Client: My target is the bacterial endoribonuclease YbeY: MSVNIQIATKSDEVPRPEDIRRWAEHALDLCAEEMAMTVRVVGIEEGTELNERWRKGTGPTNVLAFCIDDLEISPPLLGDVVICAPVVDMEAHRDGKVANAHWAHLVIHGTLHLLGYNHVDPIDAEKMEQLERELLHDLRYPDPYI

My starting minibinder is: QKILEFDFNFEGASEKQEEIAIILFLAFAGGLISEKILKSLPEKYDPELAKFLKKIAEEILEKKNQ

Modelled complex:
């Protein structure tokens, strides 16, 4: 698996790049072939601009996924998962979650979106959430939906 | 290195095309795709997509030389 990690913020509370790579690779291991993707960690300014410009949002959000499926590149380039560190850290603190557990969940969640999973209707949502629970359990993290 | 330092607002590009440009830029910057691969992409597609991919490749490689 080829996971490019980009830390585009100076926050000290960002997980180690090695840990982020391990979480993304664990989700990518669902596939038989080698896959390529980027995980980019950003601050409030870049996170806000990305969400407002490309998702019609207001302010920053915790995770964005930019998928590509119009190009045949080898190994397949799936796209980008962009994580806004200040938002993720605030959510973990607010909800009483261990920081790395919440980060791992969002990295896996974004990666599953690049792999074509979605949660638009209730059946697809339950399938995706069950897969997230299983992947996190393998990593020794708790069920994020309790 | 912030992607905001690069202007991805291509004249006439759709939002989807701008997303492709972001993805290709980050992949190139991170070594996931080579200059050779980036230059060869236009050859694989219909004329409209090929024109867009050629423009993206030129923009990305021009930034590398600055």
């Amino acid at each position: 698996m080829s996971v490019n990690i980009q830390i585009a913020t100076k926050s000290d509370e960002v997980p180690r790049p090695e840990d982020i790579r391990r979480w993304a690779e664990h989700a990518l291991d669902l596939c038989a072939e080698e896959m390529a993707m980027t995980v980019r960690v950003v601050g409030i300014e870049e996170g806000t601009e990305l969400n407002e410009r490309w998702r019609k949002g207001t302010g920053p959000t915790n995770v964005l996924a930019f998928c590509i499926d119009d190009l045949e590149i080898s190994p397949p380039l799936l796209g980008d998962v962009v994580i806004c560190a200040p938002v993720v850290d605030m959510e973990a603190h607010r909800d009483g979650k261990v920081a790395n557990a919440h980060w791992a969940h969002l990295v896996i969640h974004g990666t599953l979106h690049l792999l074509g999973y979605n949660h638009v209707d209730p059946i697809d949502a339950e399938k995706m959430e069950q897969l997230e629970r299983e992947l996190l359990h393998d990593l020794r993290y708790p069920d994020p939906y309790i | 290195q912030k992607i905001l330092e690069f202007d991805f607002n291509f004249e006439g590009a759709s939002e989807k095309q701008e997303e492709i440009a972001i993805i290709l830029f980050l992949a190139f910057a991170g070594g996931l795709i080579s200059e050779k691969i980036l230059k060869s992409l236009p050859e694989k597609y219909d004329p409209e997509l090929a024109k867009f991919l050629k423009k993206i490749a030129e923009e990305i490689l021009e930034k590398k030389n600055q």

Where does it sit?

Consultant: Its first helix lies across the target's Trp54, Phe66, Ile68 and Leu77, near the positively charged Arg53, Arg55 and Lys56. Its N-terminal loop meets the target helix bearing Glu46, Glu49 and Leu50, while later segments reach the target's Asn4 and its loop around Leu71. Every structure and binding effect here is a model prediction, not an experimental finding.

Client: Is p.Leu4Ala a favourable substitution in the binder?

Consultant: No, it is predicted to be unfavourable. Leu4 rests against the target's Glu46 and Glu49, whereas alanine only grazes Glu49. The loop probably needs a longer side chain to reach that helix. The starting sequence remains the working design.

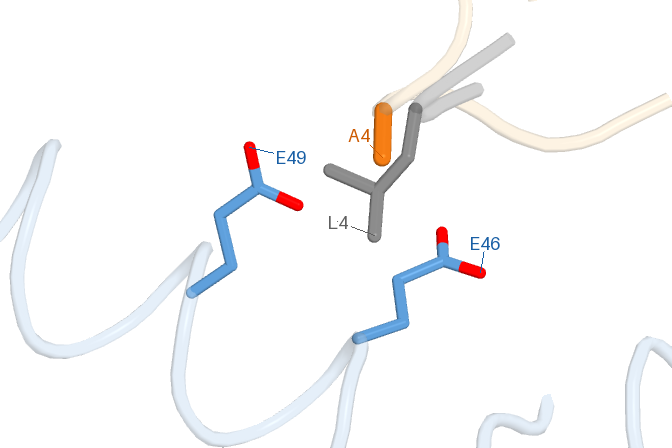
The p.Leu4Ala substitution beside target Glu46 and Glu49, with the old side chain gray, the new one orange and target residues blue. In every panel, a dashed line is a polar contact in that particular model; the text follows the consensus of the predictions, so the two can differ.

Client: What is the predicted effect of p.Glu18Lys on binding?

Consultant: Decline. Glu18, in the first helix, forms a salt bridge with the target's Arg53 and both hydrogen-bonds to and leans on its Trp54. Lysine keeps only the packing and brings positive charge near an arginine, a likely penalty. Glu18 stays.

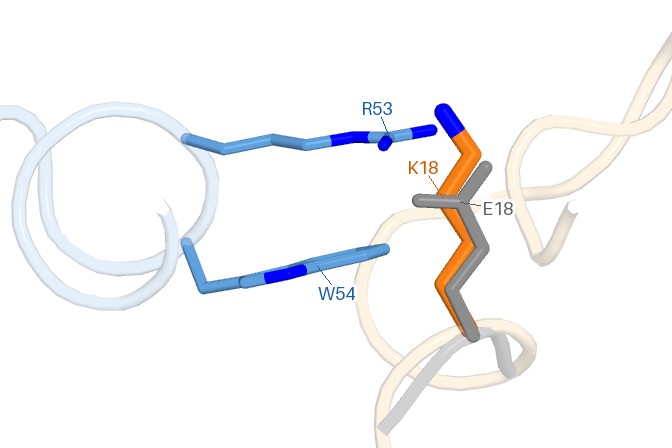
The p.Glu18Lys substitution with target Arg53 and Trp54.

Client: If I introduce p.Ile37Gln, does binding go down?

Consultant: No, it is predicted to go up. Ile37, in the second helix, hardly reaches the target's Ile73. Glutamine hydrogen-bonds to the backbone of target Ser74, so a polar tip seems better suited to this loop. This mutant becomes the working design.

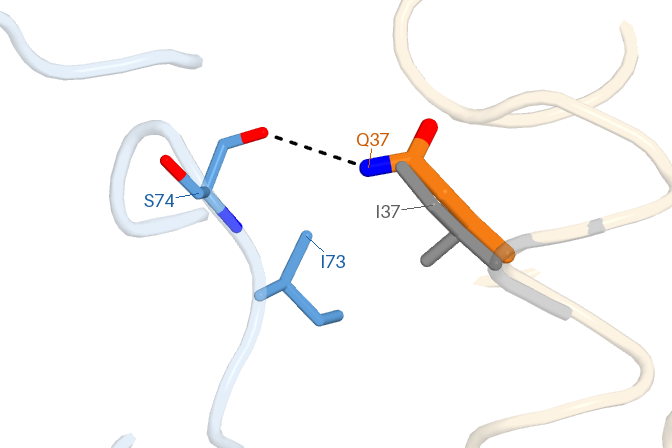
The p.Ile37Gln substitution with target Ile73 and Ser74.

Client: True or false: with p.Phe8Tyr, the binder binds less well than the working design.

Consultant: True, by prediction. Phe8, in the N-terminal loop, lies against the target's Trp54. Tyrosine keeps that, adds packing on target Glu46 and Leu50, and makes hydrogen bonds with Glu46 and Arg53. These richer contacts don't explain the decline. Phe8 stays.

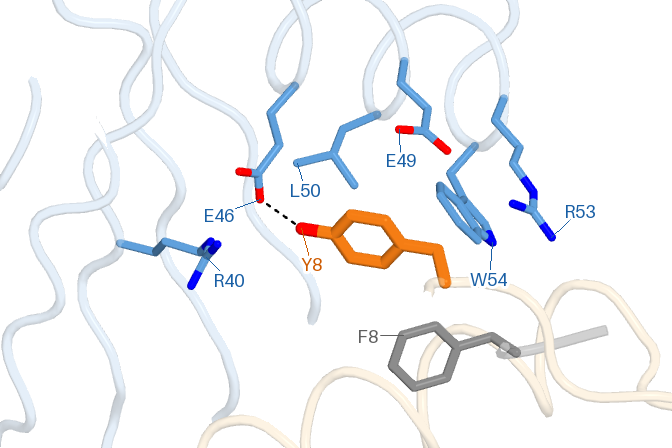
The p.Phe8Tyr substitution, with the old binder laid onto the new pose, near target Glu46, Leu50, Arg53 and Trp54.

Client: Would p.Glu19Phe disrupt binding?

Consultant: Yes, modelled binding weakens. Glu19, in the first helix, pairs with the target's Arg55 and touches its Phe66. Phenylalanine gives up the salt bridge and lies against target Trp54, Arg55 and Phe66. The large ring may fit awkwardly among them, and it is not kept.

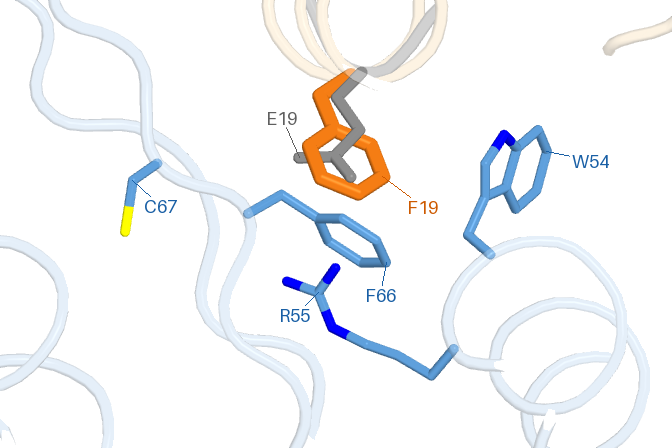
The p.Glu19Phe substitution among target Trp54, Arg55 and Phe66.

Client: How does binding shift, if at all, with p.Glu19Gln?

Consultant: It is not predicted to shift appreciably. Glutamine also loses the bridge to target Arg55, while nestling against target Trp54 and Phe66. The charge therefore looks dispensable. The working design is unchanged.

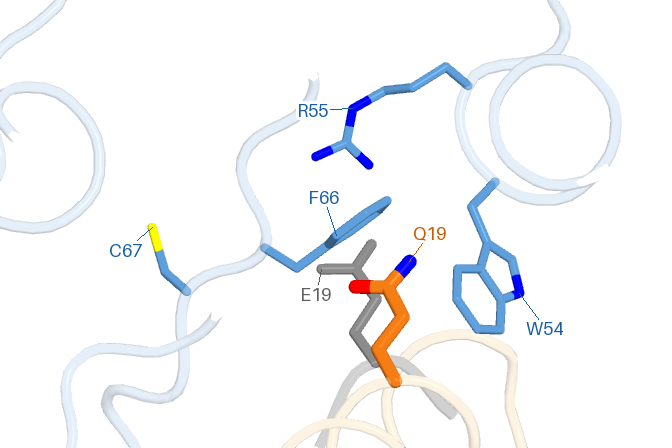
The p.Glu19Gln substitution among target Trp54, Arg55 and Phe66.

Client: Is p.Glu19Ile favourable?

Consultant: It is predicted to be neutral, so Glu19 stays. Isoleucine likewise trades the salt bridge for contact with the target's Trp54, alongside Phe66. Together, these mutants suggest that moderate size matters more here than polarity.

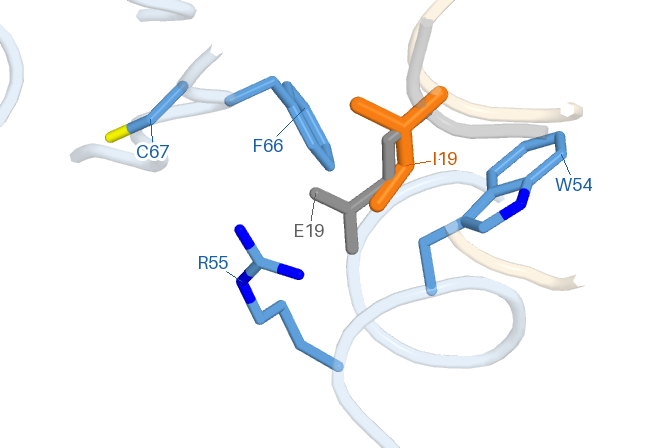
The p.Glu19Ile substitution among target Trp54, Arg55 and Phe66.

Client: Briefly, what is the consequence of p.Leu4Tyr with p.Ile23Met?

Consultant: A steep predicted decline. In the working design, Leu4 touches the target's Glu49 and Trp54, and Ile23 sits centrally against target Phe66, Cys67, Ile68, Leu77, Gly79 and Asp80. The mutant has no reliable bound arrangement, so its contacts can't be read. Either substitution, or both, could be responsible, and neither is kept.

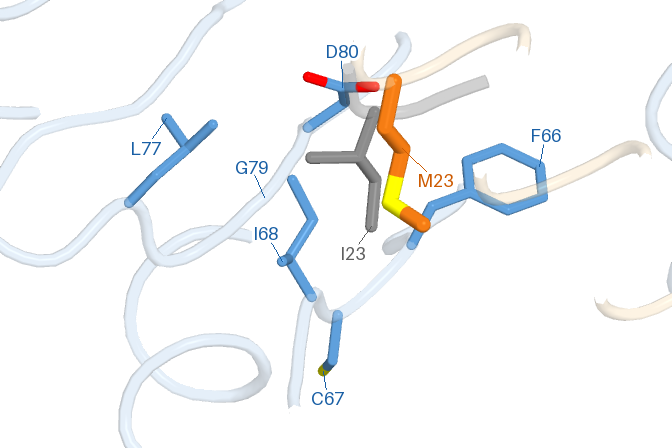
The p.Ile23Met substitution with target Phe66, Ile68, Leu77 and Asp80.

Client: If I introduce p.Lys44Met, does binding drop?

Consultant: No, it is expected to hold steady. Lys44, in a binder loop, hydrogen-bonds to the backbone of the target's Glu72, which methionine merely brushes. That bond apparently contributes little. With nothing gained, Lys44 stays.

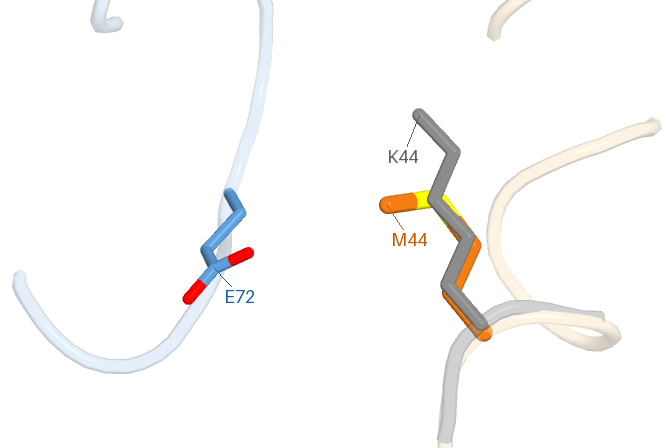
The p.Lys44Met substitution beside target Glu72.

Client: True or false: p.Ile20Ala binds less well than the working design.

Consultant: True, in the predictions. Ile20, in the first helix, covers the target's Ile68, which alanine scarcely reaches. The binder's Tyr45 and Leu53 also lose contacts with target Glu72 and Leu71, respectively. Hydrophobic bulk probably steadies this side, so Ile20 stays.

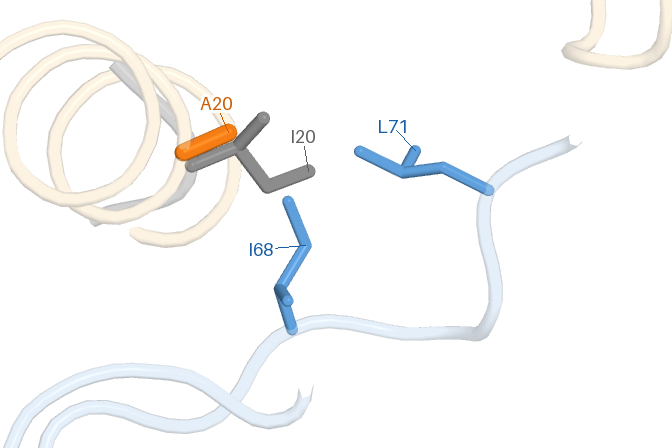
The p.Ile20Ala substitution with target Ile68 and Leu71.

Client: Would p.Leu32Phe disrupt binding?

Consultant: Yes, the modelled binding suffers. Leu32, just after the first helix, fits against the target's Ser2, Asn4, Ala36 and Met37. Phenylalanine exchanges Met37 for target Val3, and the binder's Gln37 loses its hydrogen bond to target Ser74. A rigid ring may displace this region, so Leu32 is retained.

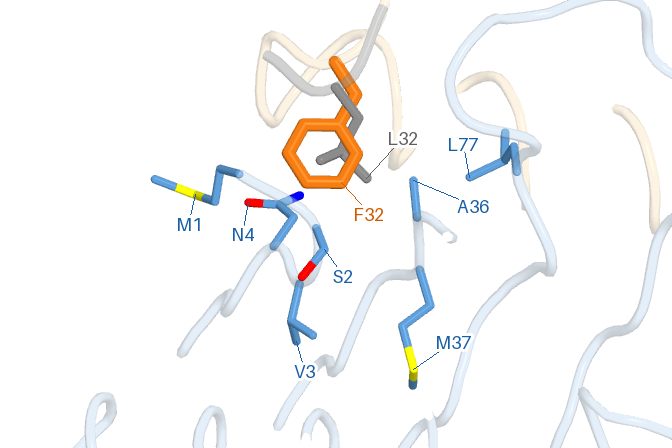
The p.Leu32Phe substitution with target Ser2, Val3, Asn4, Ala36 and Met37.

Client: How does binding shift with p.Ile3Tyr?

Consultant: Downward, by prediction. Tyrosine preserves Ile3's packing on the target's Arg40 and Leu50 and adds a hydrogen bond to target Asp80. However, the binder's Glu18 and Leu26 lose hydrogen bonds to target Trp54 and Gln6, respectively. Accommodating the ring may unsettle the first helix. Ile3 stays.

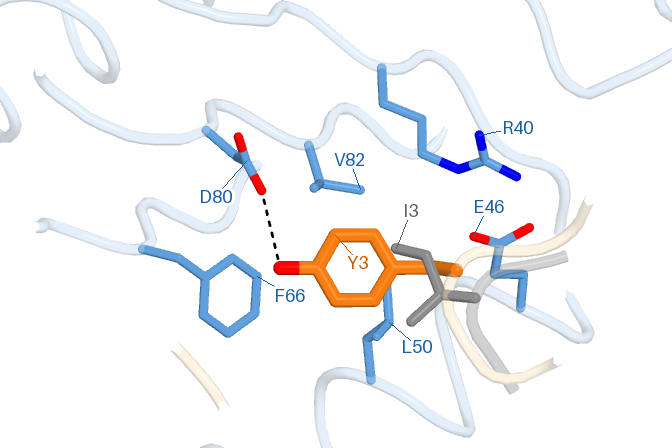
The p.Ile3Tyr substitution with target Arg40, Leu50 and Asp80.

Client: Is p.Leu4Gly together with p.Ile22Pro favourable?

Consultant: No, the pair is predicted to be unfavourable and is dropped. Glycine loses most of Leu4's contact with target Glu49 and Trp54. Proline still touches Trp54, as Ile22 does, but the binder's Glu18 loses its hydrogen bond there. Glycine loosens loops and proline strains helices, so either could contribute.

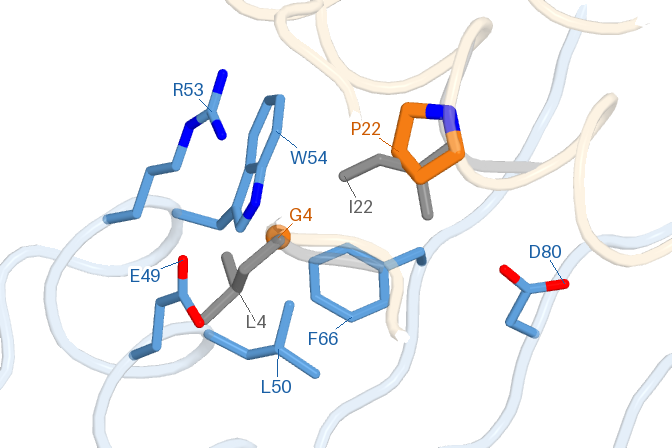
The p.Ile22Pro and p.Leu4Gly substitutions with target Glu49, Leu50, Arg53 and Trp54.

Client: What is predicted for p.Glu19Gln with p.Ala29Gln?

Consultant: Improvement. Gln19 again gives up target Arg55 and rests on Trp54 and Phe66. Gln29, late in the first helix, only skims the target's Gln6, as alanine does. Farther off, the binder's Lys2 gains a salt bridge with target Glu49. Since p.Glu19Gln alone is neutral, the gain points to Gln29 or the combination, though local contacts don't explain it. Both enter the working design.

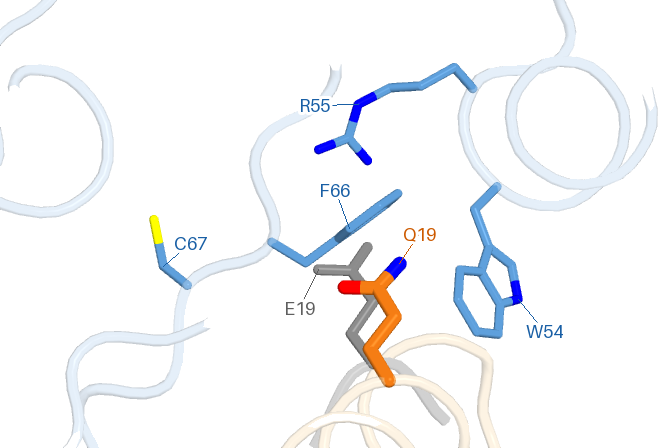
The p.Glu19Gln substitution beside target Trp54, Arg55 and Phe66.

Client: If I introduce p.Tyr45Asn, does binding go down?

Consultant: No, predicted binding rises. Tyr45, in a binder loop, rests on the target's Leu71 and hydrogen-bonds to the backbone of its Glu72. Asparagine makes no lasting target contact, though the binder's Gln29 now hydrogen-bonds to target Gln6. Removing the ring may let the binder settle differently, but the contacts leave the cause unclear. Asn45 joins the working design.

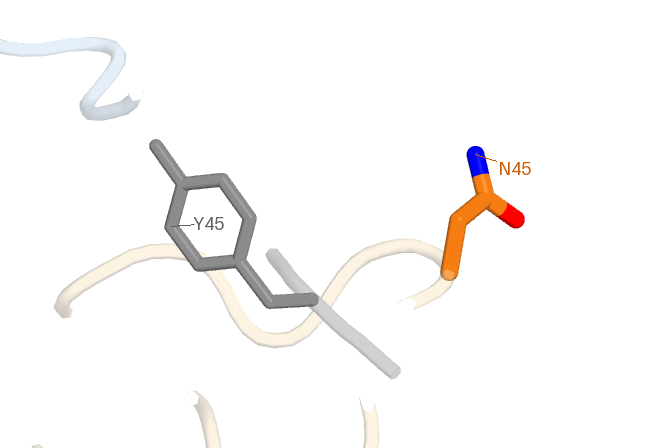
The p.Tyr45Asn substitution, with the old binder laid onto the new pose and no target residue close enough to draw.

Client: True or false: p.Leu26Ser binds less well than the working design.

Consultant: True, as modelled. Leu26, in the first helix, lies across the target's Gln6 and Thr38. Serine keeps Thr38 and the backbone hydrogen bond to target Asn4, and adds a bond to target Asp80, but loses Gln6. That polar bond apparently can't replace leucine's coverage, so Leu26 stays.

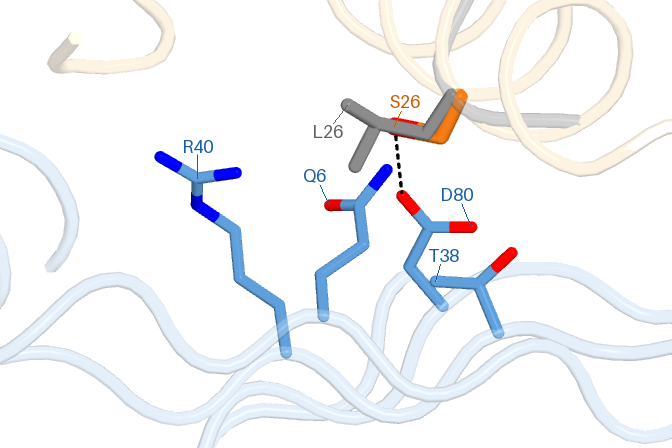
The p.Leu26Ser substitution with target Gln6, Thr38 and Asp80.

Client: Would p.Gly30Val disrupt binding?

Consultant: Yes, severely, according to the prediction. Gly30, at the end of the first helix, just skirts the target's Asn4. Valine presses on target Asn4 and Gln6 and makes a backbone hydrogen bond to Asn4, while the binder's Lys16 loses its bond to target Cys67. Branched valine may crowd this spot or resist a backbone turn that glycine allows. Gly30 stays.

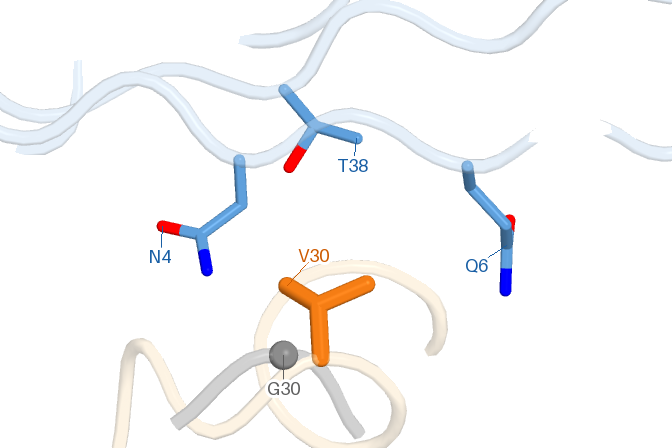
The p.Gly30Val substitution with target Asn4, Gln6 and Thr38.

Client: How does binding shift with p.Gln29Glu?

Consultant: Hardly at all, in the model. Glutamate loses Gln29's hydrogen bond to target Gln6, while the binder's Asn45 and Leu53 pick up target Glu72 and Leu71, respectively. That bond seems nonessential, or is compensated. The working design keeps Gln29.

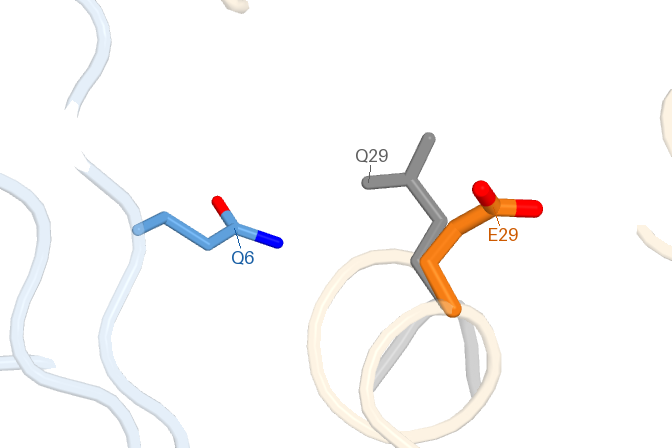
The p.Gln29Glu substitution beside target Gln6.

Client: Is p.Glu18Trp favourable?

Consultant: No, it is predicted to be unfavourable and is not kept. Like lysine, tryptophan touches the target's Trp54 but loses the hydrogen bond to it and the salt bridge with target Arg53. Packing alone seems a poor substitute for the carboxylate.

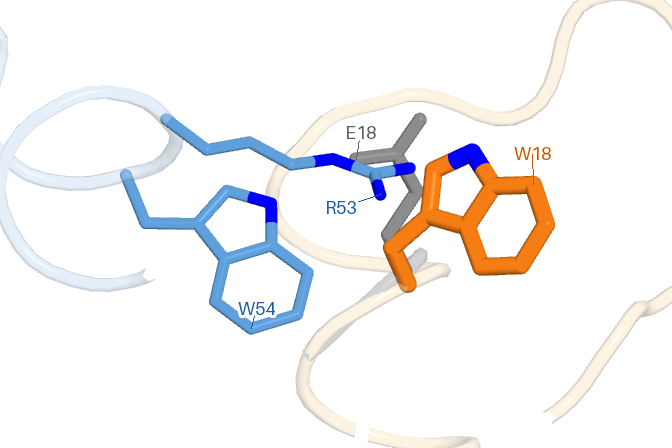
The p.Glu18Trp substitution with target Arg53 and Trp54.

Client: Which design comes out best overall?

Consultant: The one carrying p.Glu19Gln, p.Ala29Gln, p.Ile37Gln and p.Tyr45Asn. It is predicted to bind far better than the start, with a confidently modelled interface.

Its sequence is: QKILEFDFNFEGASEKQEQIAIILFLAFQGGLISEKQLKSLPEKNDPELAKFLKKIAEEILEKKNQ

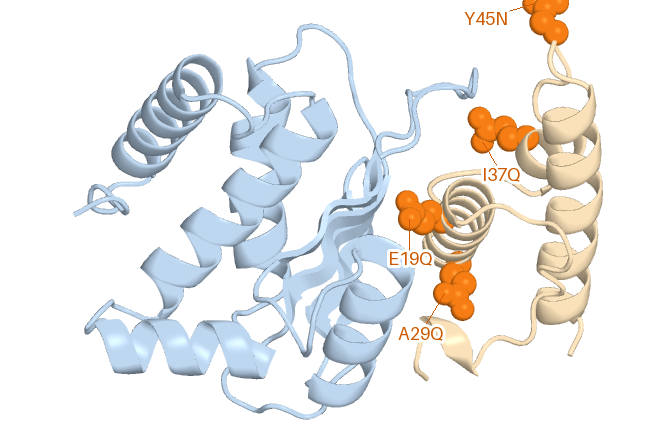
The whole final complex, with the target pale blue, the binder pale orange and side chains that differ from the start as orange spheres.

Client: What does this target want from a binder?

Consultant: The predictions favour a first helix with aliphatic side chains: Ile20 on target Ile68, Leu26 on target Gln6 and Thr38, and between them Ile23 on target Phe66 and Leu77, though Ile23 is never varied alone. They favour glutamate at binder position 18, facing target Arg53 and Trp54, and glycine at 30. On the flanks, they favour Ile3, Leu4 and Leu32 for packing, and Gln37 for reaching the target's backbone at Ser74.

Binder position 19 tolerates medium-sized residues, 29 takes glutamine or glutamate, and 45 does better with asparagine than tyrosine. The predictions argue against shrinking binder residues 4, 20 or 26, placing aromatic rings at 3, 18, 19 or 32, adding a hydroxyl to Phe8, or putting lysine at 18 or valine at 30. Extra contacts alone are a poor guide to predicted binding here.